The target was an anti-sigma factor antagonist from Marinactinospora thermotolerans, or possibly one domain of it. Its binding site was a largely hydrophobic stretch of helices and adjoining loops, and the binder was a nanobody. Structures and outcomes alike came from computer prediction, and nothing was measured.

Target sequence: MHAPCAHDAPLLVPAPVEIDMDVADEFGRHLTEAIAAGPRRVIVDMTRTVFCDSSGISAIMAAFNRIHAGGPLLCLAAPHPRVRRVLTIVGLDLLMPVHADLDEALTG

Starting nanobody: QVQLQESGGGLVQAGGSLRLSCAASGSISSEYVMTWYRQAPGKQREWVATMLVLGLPEYASSVEGRFTLSRDNAKNTVYLQMNSLKPEDTAVYYCNLVQRGDDYWGQGTQVTVSS

Structure prediction before any mutation:
Amino acid sequence: MHAPCAHDAPLLVPAPVEIDMDVADEFGRHLTEAIAAGPRRVIVDMTRTVFCDSSGISAIMAAFNRIHAGGPLLCLAAPHPRVRRVLTIVGLDLLMPVHADLDEALTG
Amino acid sequence: QVQLQESGGGLVQAGGSLRLSCAASGSISSEYVMTWYRQAPGKQREWVATMLVLGLPEYASSVEGRFTLSRDNAKNTVYLQMNSLKPEDTAVYYCNLVQRGDDYWGQGTQVTVSS
Repeated sequence: MHAPCAHDAPLLVPAPVEIDMDVADEFGRHLTEAIAAGPRRVIVDMTRTVFCDSSGISAIMAAFNRIHAGGPLLCLAAPHPRVRRVLTIVGLDLLMPVHADLDEALTG
Repeated sequence: QVQLQESGGGLVQAGGSLRLSCAASGSISSEYVMTWYRQAPGKQREWVATMLVLGLPEYASSVEGRFTLSRDNAKNTVYLQMNSLKPEDTAVYYCNLVQRGDDYWGQGTQVTVSS
């Protein structure tokens, strides 16, 4: 039995419950690794995320800015309303898709 | 319709400073994201710094601590203060503005840092 080709499926990266200075470096490293794997889409699964500060914003931006032409589409999925407000206020939703729920993100 | 005008490039010795400006005119939203990129001959375009909405700056690691973004809201202008310049900073610097799902590019301004 062969594993499915990873390049066709989106790659999910779970976000921490609280994206703060304590975890932002590790979270950013996971995002960078997912992008380097070369899928068509990388989806940040924020279904359990209830807090994101400036270090979390910086981790997401660093990952976004590493993407070259022809690289993955980076998407954010299902942030808590409180977190979505932060993402919108800083303008991340101008740069990348922010989906209301994970099912929406998975279907594209 | 948005037009971007870049200025402030030039020739400077290593260790010197330059201040780039990106002035936006036309139908400018109160919420936009402005990014500086640079491209040296024969190399891929490289991200330098982004001014997010509400003035939140983000920097590439290669320039952090040396370059500073600022904004003059009255003039719809974002500045890139470049200190401690190195020969590897030599490039054409471009500004990009994103608003309402559209992106706009300036013409570029040449920065040359001599050793």

Residues are numbered sequentially along each chain, not by an antibody scheme. At the start, the nanobody's CDR2 loop lay across the target's Ile57, Ser58, Met61 and Ile89 to Leu92. Its CDR1 and CDR3 loops reached the target's Leu94 and Leu95, and its framework residue Trp47 rested on the target's Asn65. Each variant made one change to the parent sequence, meaning the best design so far.

With aspartate in place of Tyr32 in CDR1, computed binding went down. The tyrosine had only grazed the target's Leu94, yet the variant could not be placed reliably. So faint a contact does not explain the loss.

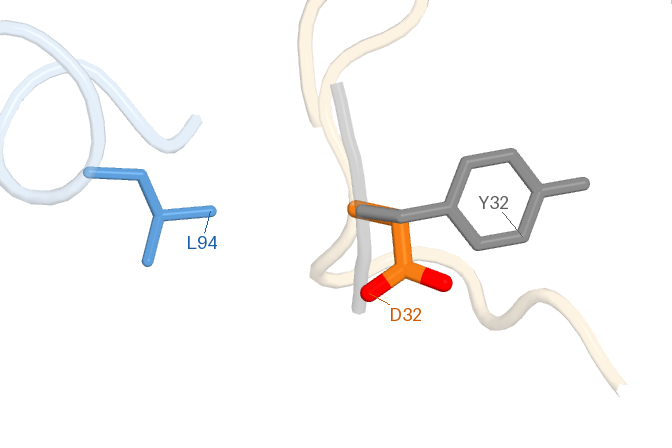
Aspartate in place of Tyr32, overlaid on the parent's pose near Leu94, with the old side chain gray, the new one orange and target residues blue. In every panel, a dashed line is a polar contact in that particular model; the text goes by what most predictions agree on, which may be fewer bonds.

Tyrosine in place of Leu54 in CDR2 lowered computed binding. Leucine had packed against the target's Ile89, whereas the tyrosine variant had no dependable pose. A broad, rigid ring may have fitted poorly there.

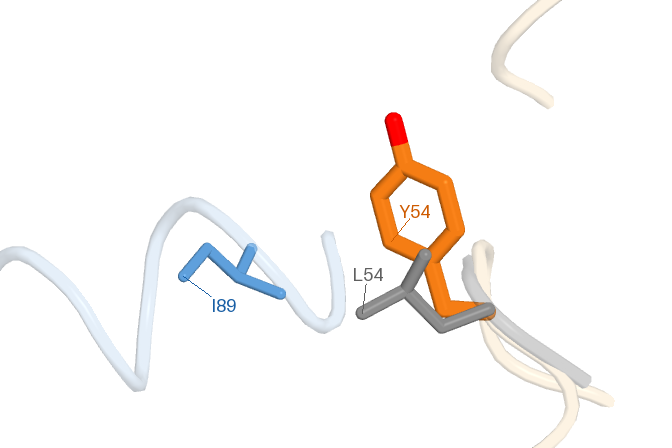
Tyrosine in place of Leu54, beside the target's Ile89.

Computed binding fell with asparagine in place of Arg100 in CDR3. Arginine had made only marginal contact with the target's Leu94, which offers little explanation for why the shorter, neutral side chain left the complex uncertain.

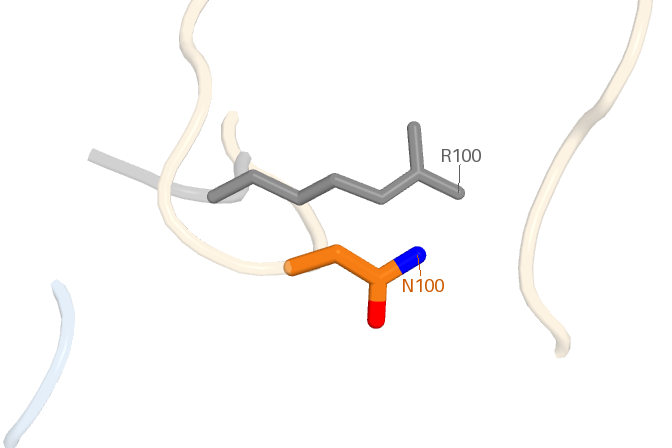
Asparagine in place of Arg100, with no target residue close enough to draw.

Phenylalanine in place of Leu54 sent computed binding down. No trustworthy arrangement replaced leucine's contact with the target's Ile89. Since phenylalanine lacks tyrosine's hydroxyl, the aromatic ring they share was the likelier problem.

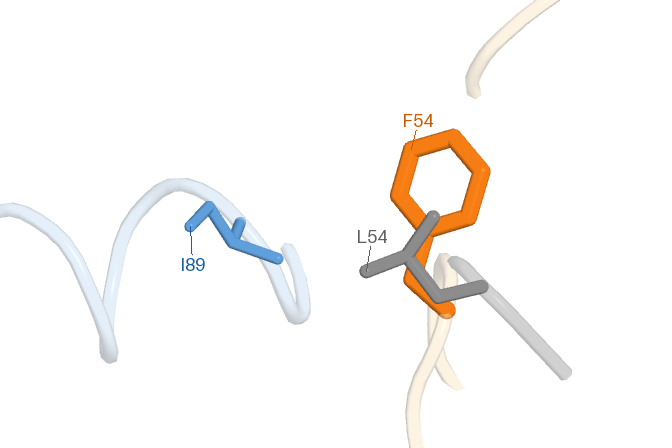
Phenylalanine in place of Leu54, beside the target's Ile89.

With isoleucine in place of Leu52 in CDR2, computed binding dropped. Leucine had nestled against the target's Met61 and Leu92, and the variant's position was doubtful. Isoleucine is just as large and greasy but branches nearer the backbone, so shape probably mattered.

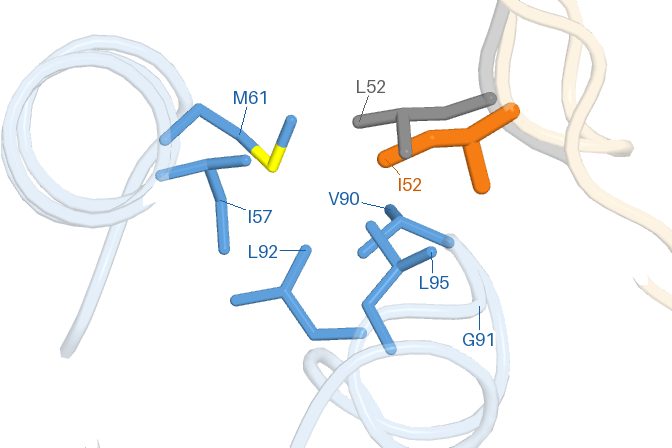
Isoleucine in place of Leu52, overlaid on the parent's pose among target residues including Met61 and Leu92.

Glycine in place of Glu58 in CDR2 reduced computed binding. Glutamate had hydrogen-bonded to the target's Ser58 and packed against both that serine and Met61. Glycine has no side chain to do either and can loosen the backbone, which may be why no firm pose emerged.

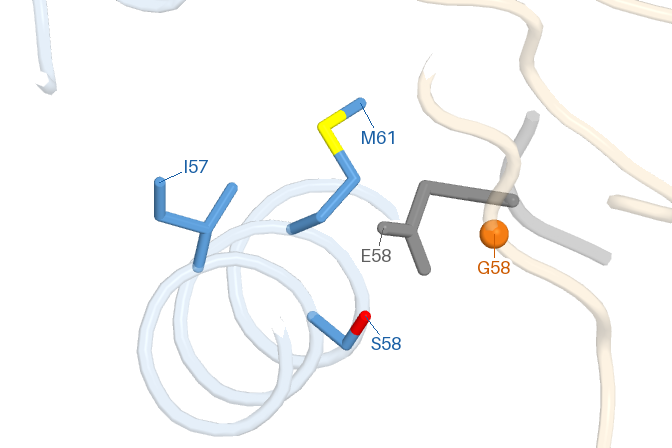
Glycine in place of Glu58, facing the target's Ile57, Ser58 and Met61.

Computed binding declined with threonine in place of Leu56 in CDR2. Leucine had leaned on the target's Ile57, one hydrocarbon against another. The variant's placement was unreliable, perhaps because threonine was too short and polar to cover that surface.

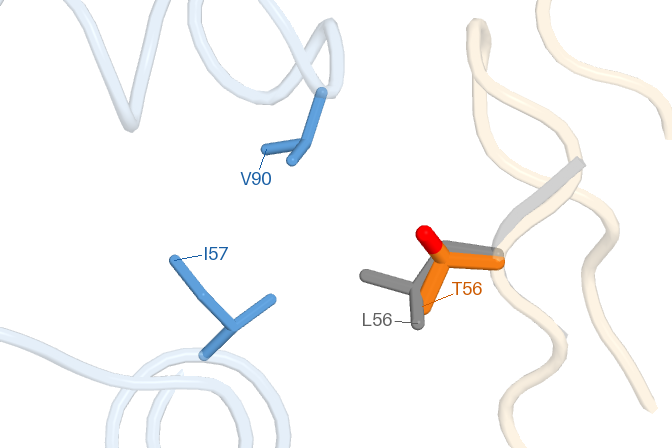
Threonine in place of Leu56, near the target's Ile57 and Val90.

Alanine in place of Thr50 in CDR2 brought computed binding down. Threonine had touched the target's Met61, and trimming it to a methyl group may have left a gap. The pose was too uncertain to confirm that.

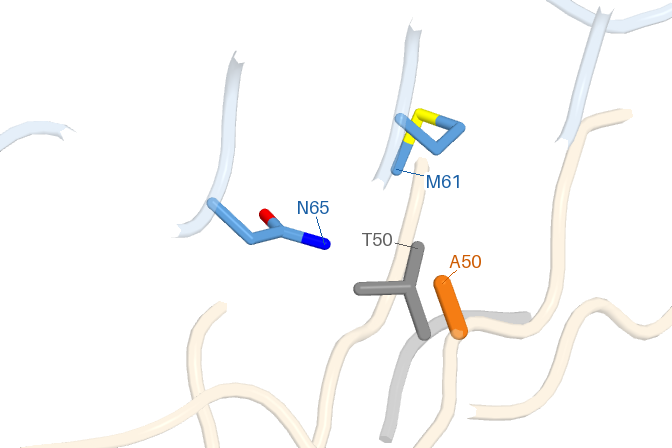
Alanine in place of Thr50, near the target's Met61 and Asn65.

With asparagine in place of Glu58, computed binding held about steady. Asparagine kept the hydrogen bond to the target's Ser58 and the contact with Met61, though it no longer packed against the serine. The negative charge seemed dispensable, but the parent sequence was retained.

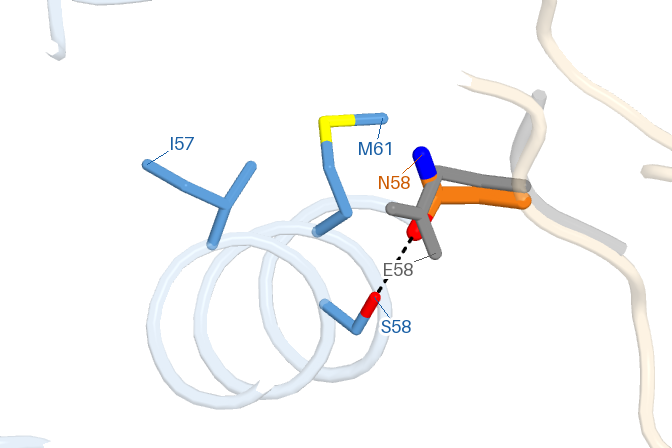
Asparagine in place of Glu58, facing the target's Ile57, Ser58 and Met61.

Arginine in place of Glu58 lowered computed binding. Glutamate and asparagine had both settled against the target's Ser58 and Met61, but arginine gave no credible pose. Its length or positive charge may have suited this spot badly.

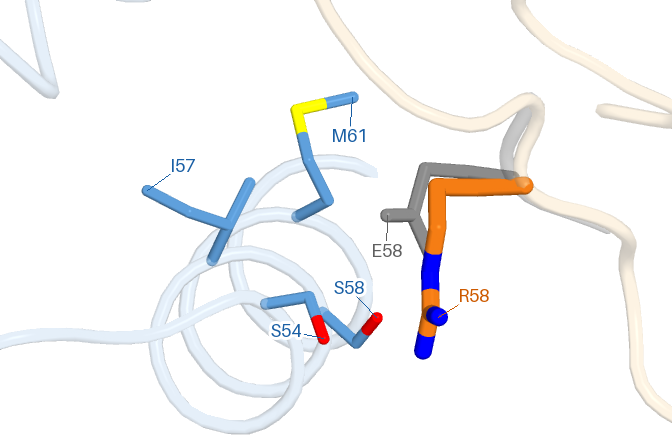
Arginine in place of Glu58, overlaid on the parent's pose near the target's Ser54, Ile57, Ser58 and Met61.

Computed binding went down with threonine in place of Val33 in CDR1. Valine had packed against the target's Leu95, while the variant's pose was unresolved. Threonine has nearly the same shape but trades a methyl for a hydroxyl, suggesting that this contact needed to stay nonpolar.

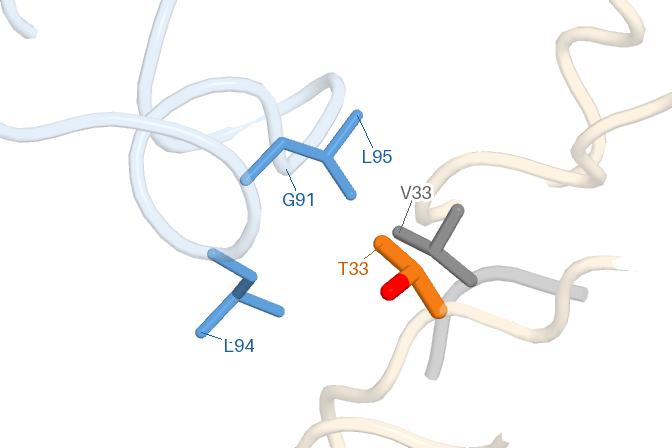
Threonine in place of Val33, near the target's Gly91, Leu94 and Leu95.

With methionine in place of Val53 in CDR2, computed binding went up. Methionine preserved valine's backbone-to-backbone hydrogen bond with the target's Val90 and its packing against Val90 and Gly91, and also reached Ile89. Nearby, the nanobody's Val33 gained a contact with Gly91. The longer, flexible side chain probably covered more hydrophobic surface, and this variant became the parent sequence.

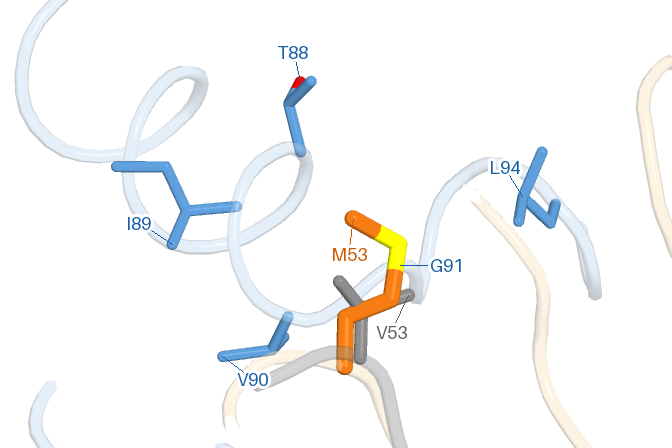
Methionine in place of Val53, among target residues including Ile89, Val90 and Gly91.

Arginine in place of Glu31 in CDR1 raised computed binding sharply. Glutamate had merely brushed the target's Leu94. Arginine packed against that leucine, formed a salt bridge with the target's Asp93 and hydrogen-bonded to the backbone of Thr88. Reversing the charge likely turned an unfavorable neighbor of Asp93 into a partner, while the long side chain supplied the packing. This change was carried forward alongside Met53.

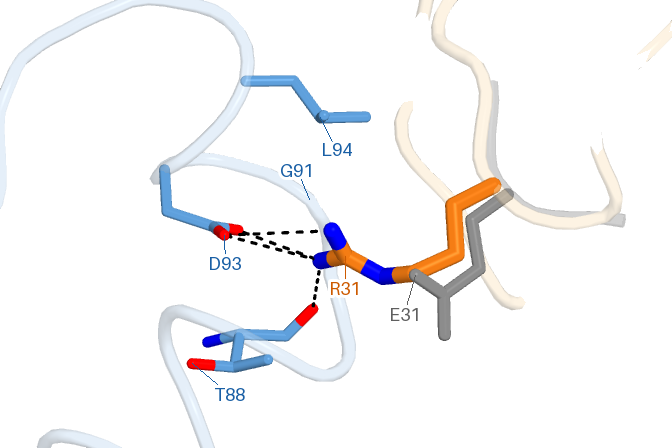
Arginine in place of Glu31, with the target's Thr88, Gly91, Asp93 and Leu94.

Computed binding fell steeply with tyrosine in place of the new Arg31. The variant had no convincing pose, and an uncharged ring could not reproduce arginine's salt bridge to the target's Asp93. Bulk alone apparently could not substitute for arginine's charge and hydrogen bonding, so Arg31 stayed.

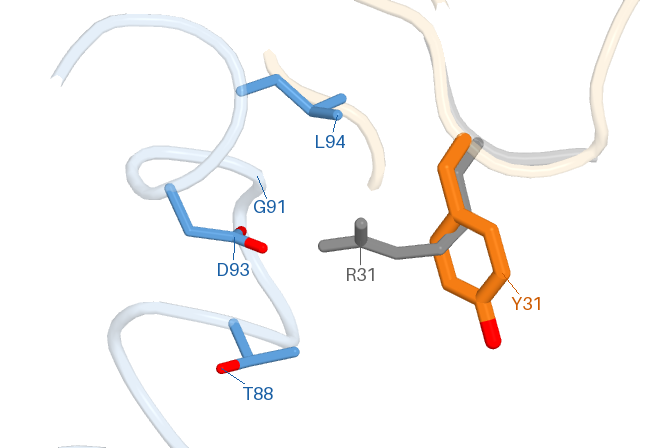
Tyrosine in place of Arg31, overlaid on the parent's pose near the target's Thr88, Gly91, Asp93 and Leu94.

With valine in place of Glu58, computed binding rose. Valine gave up the hydrogen bond to the target's Ser58 but still packed against Ser58 and Met61, and the nanobody's Trp47 gained a contact with the target's Ala62. Taken with glycine, asparagine and arginine, this suggested that a modestly sized side chain filling the space mattered more than the hydrogen bond. Val58 joined the parent sequence.

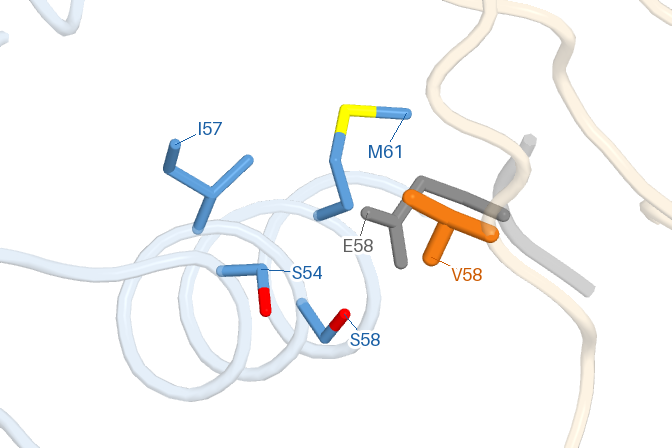
Valine in place of Glu58, facing the target's Ser54, Ile57, Ser58 and Met61.

Tyrosine in place of Arg100 left computed binding essentially unchanged. Like arginine, it only skimmed the target's Leu94, and it was not adopted. A positive charge seemed unnecessary here, though the earlier loss with asparagine remained unexplained.

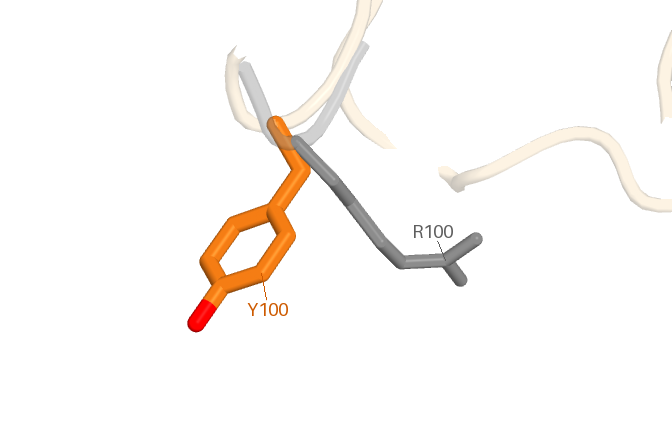
Tyrosine in place of Arg100, with no target residue near enough to show.

Computed binding stayed about level with lysine in place of Leu54. Lysine packed against the target's Ile89 as leucine had, presumably through the hydrocarbon part of its side chain. The position thus seemed to accept a flexible chain more readily than a ring, although the rings were tried on an earlier parent sequence. Leucine was retained.

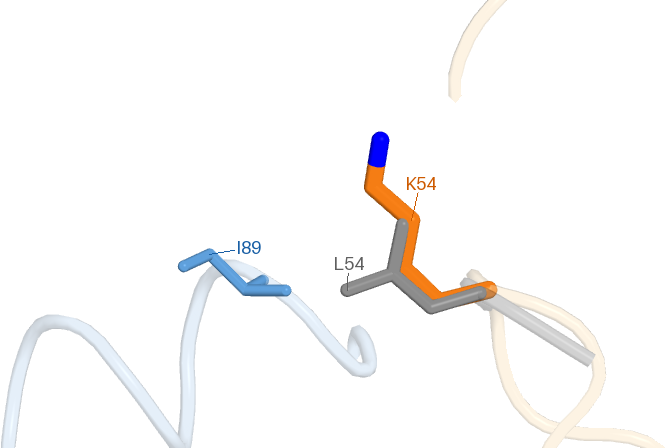
Lysine in place of Leu54, beside the target's Ile89.

The best design carried three changes, Arg31, Met53 and Val58, and its computed binding was far above that of the starting nanobody. Its interface was predicted with confidence and also included a hydrogen bond from the framework's Gln44 to the target's His68.

Final nanobody: QVQLQESGGGLVQAGGSLRLSCAASGSISSRYVMTWYRQAPGKQREWVATMLMLGLPVYASSVEGRFTLSRDNAKNTVYLQMNSLKPEDTAVYYCNLVQRGDDYWGQGTQVTVSS

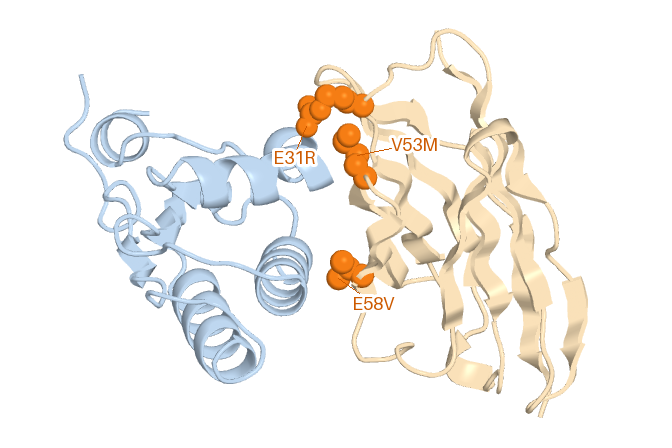
The whole final complex, with the target pale blue, the nanobody pale orange and the changed side chains as orange spheres.

For this target, the predictions favored closely fitted hydrophobic packing with one well-placed positive charge. That charge was arginine at nanobody position 31, where it reached the target's Asp93, Leu94 and Thr88 backbone. In CDR2, they favored methionine at 53 over the target's Val90 and Gly91, with the backbone hydrogen bond intact, and compact valine at 58 against Ser58 and Met61. Thr50, Leu52 and Leu56 completed the cover of the target's Met61, Val90 and Ile57, while leucine or lysine served at 54 against Ile89. Nonpolar Val33 suited the target's Leu95, and the unvaried Trp47 and Val98 also contributed contacts.

The predictions disfavored glutamate or tyrosine at 31, aromatic rings at 54, isoleucine at 52, alanine at 50, threonine at 33 or 56, and glycine or arginine at 58. Aspartate at 32 and asparagine at 100 also lowered computed binding, so even positions that hardly touched the target called for care.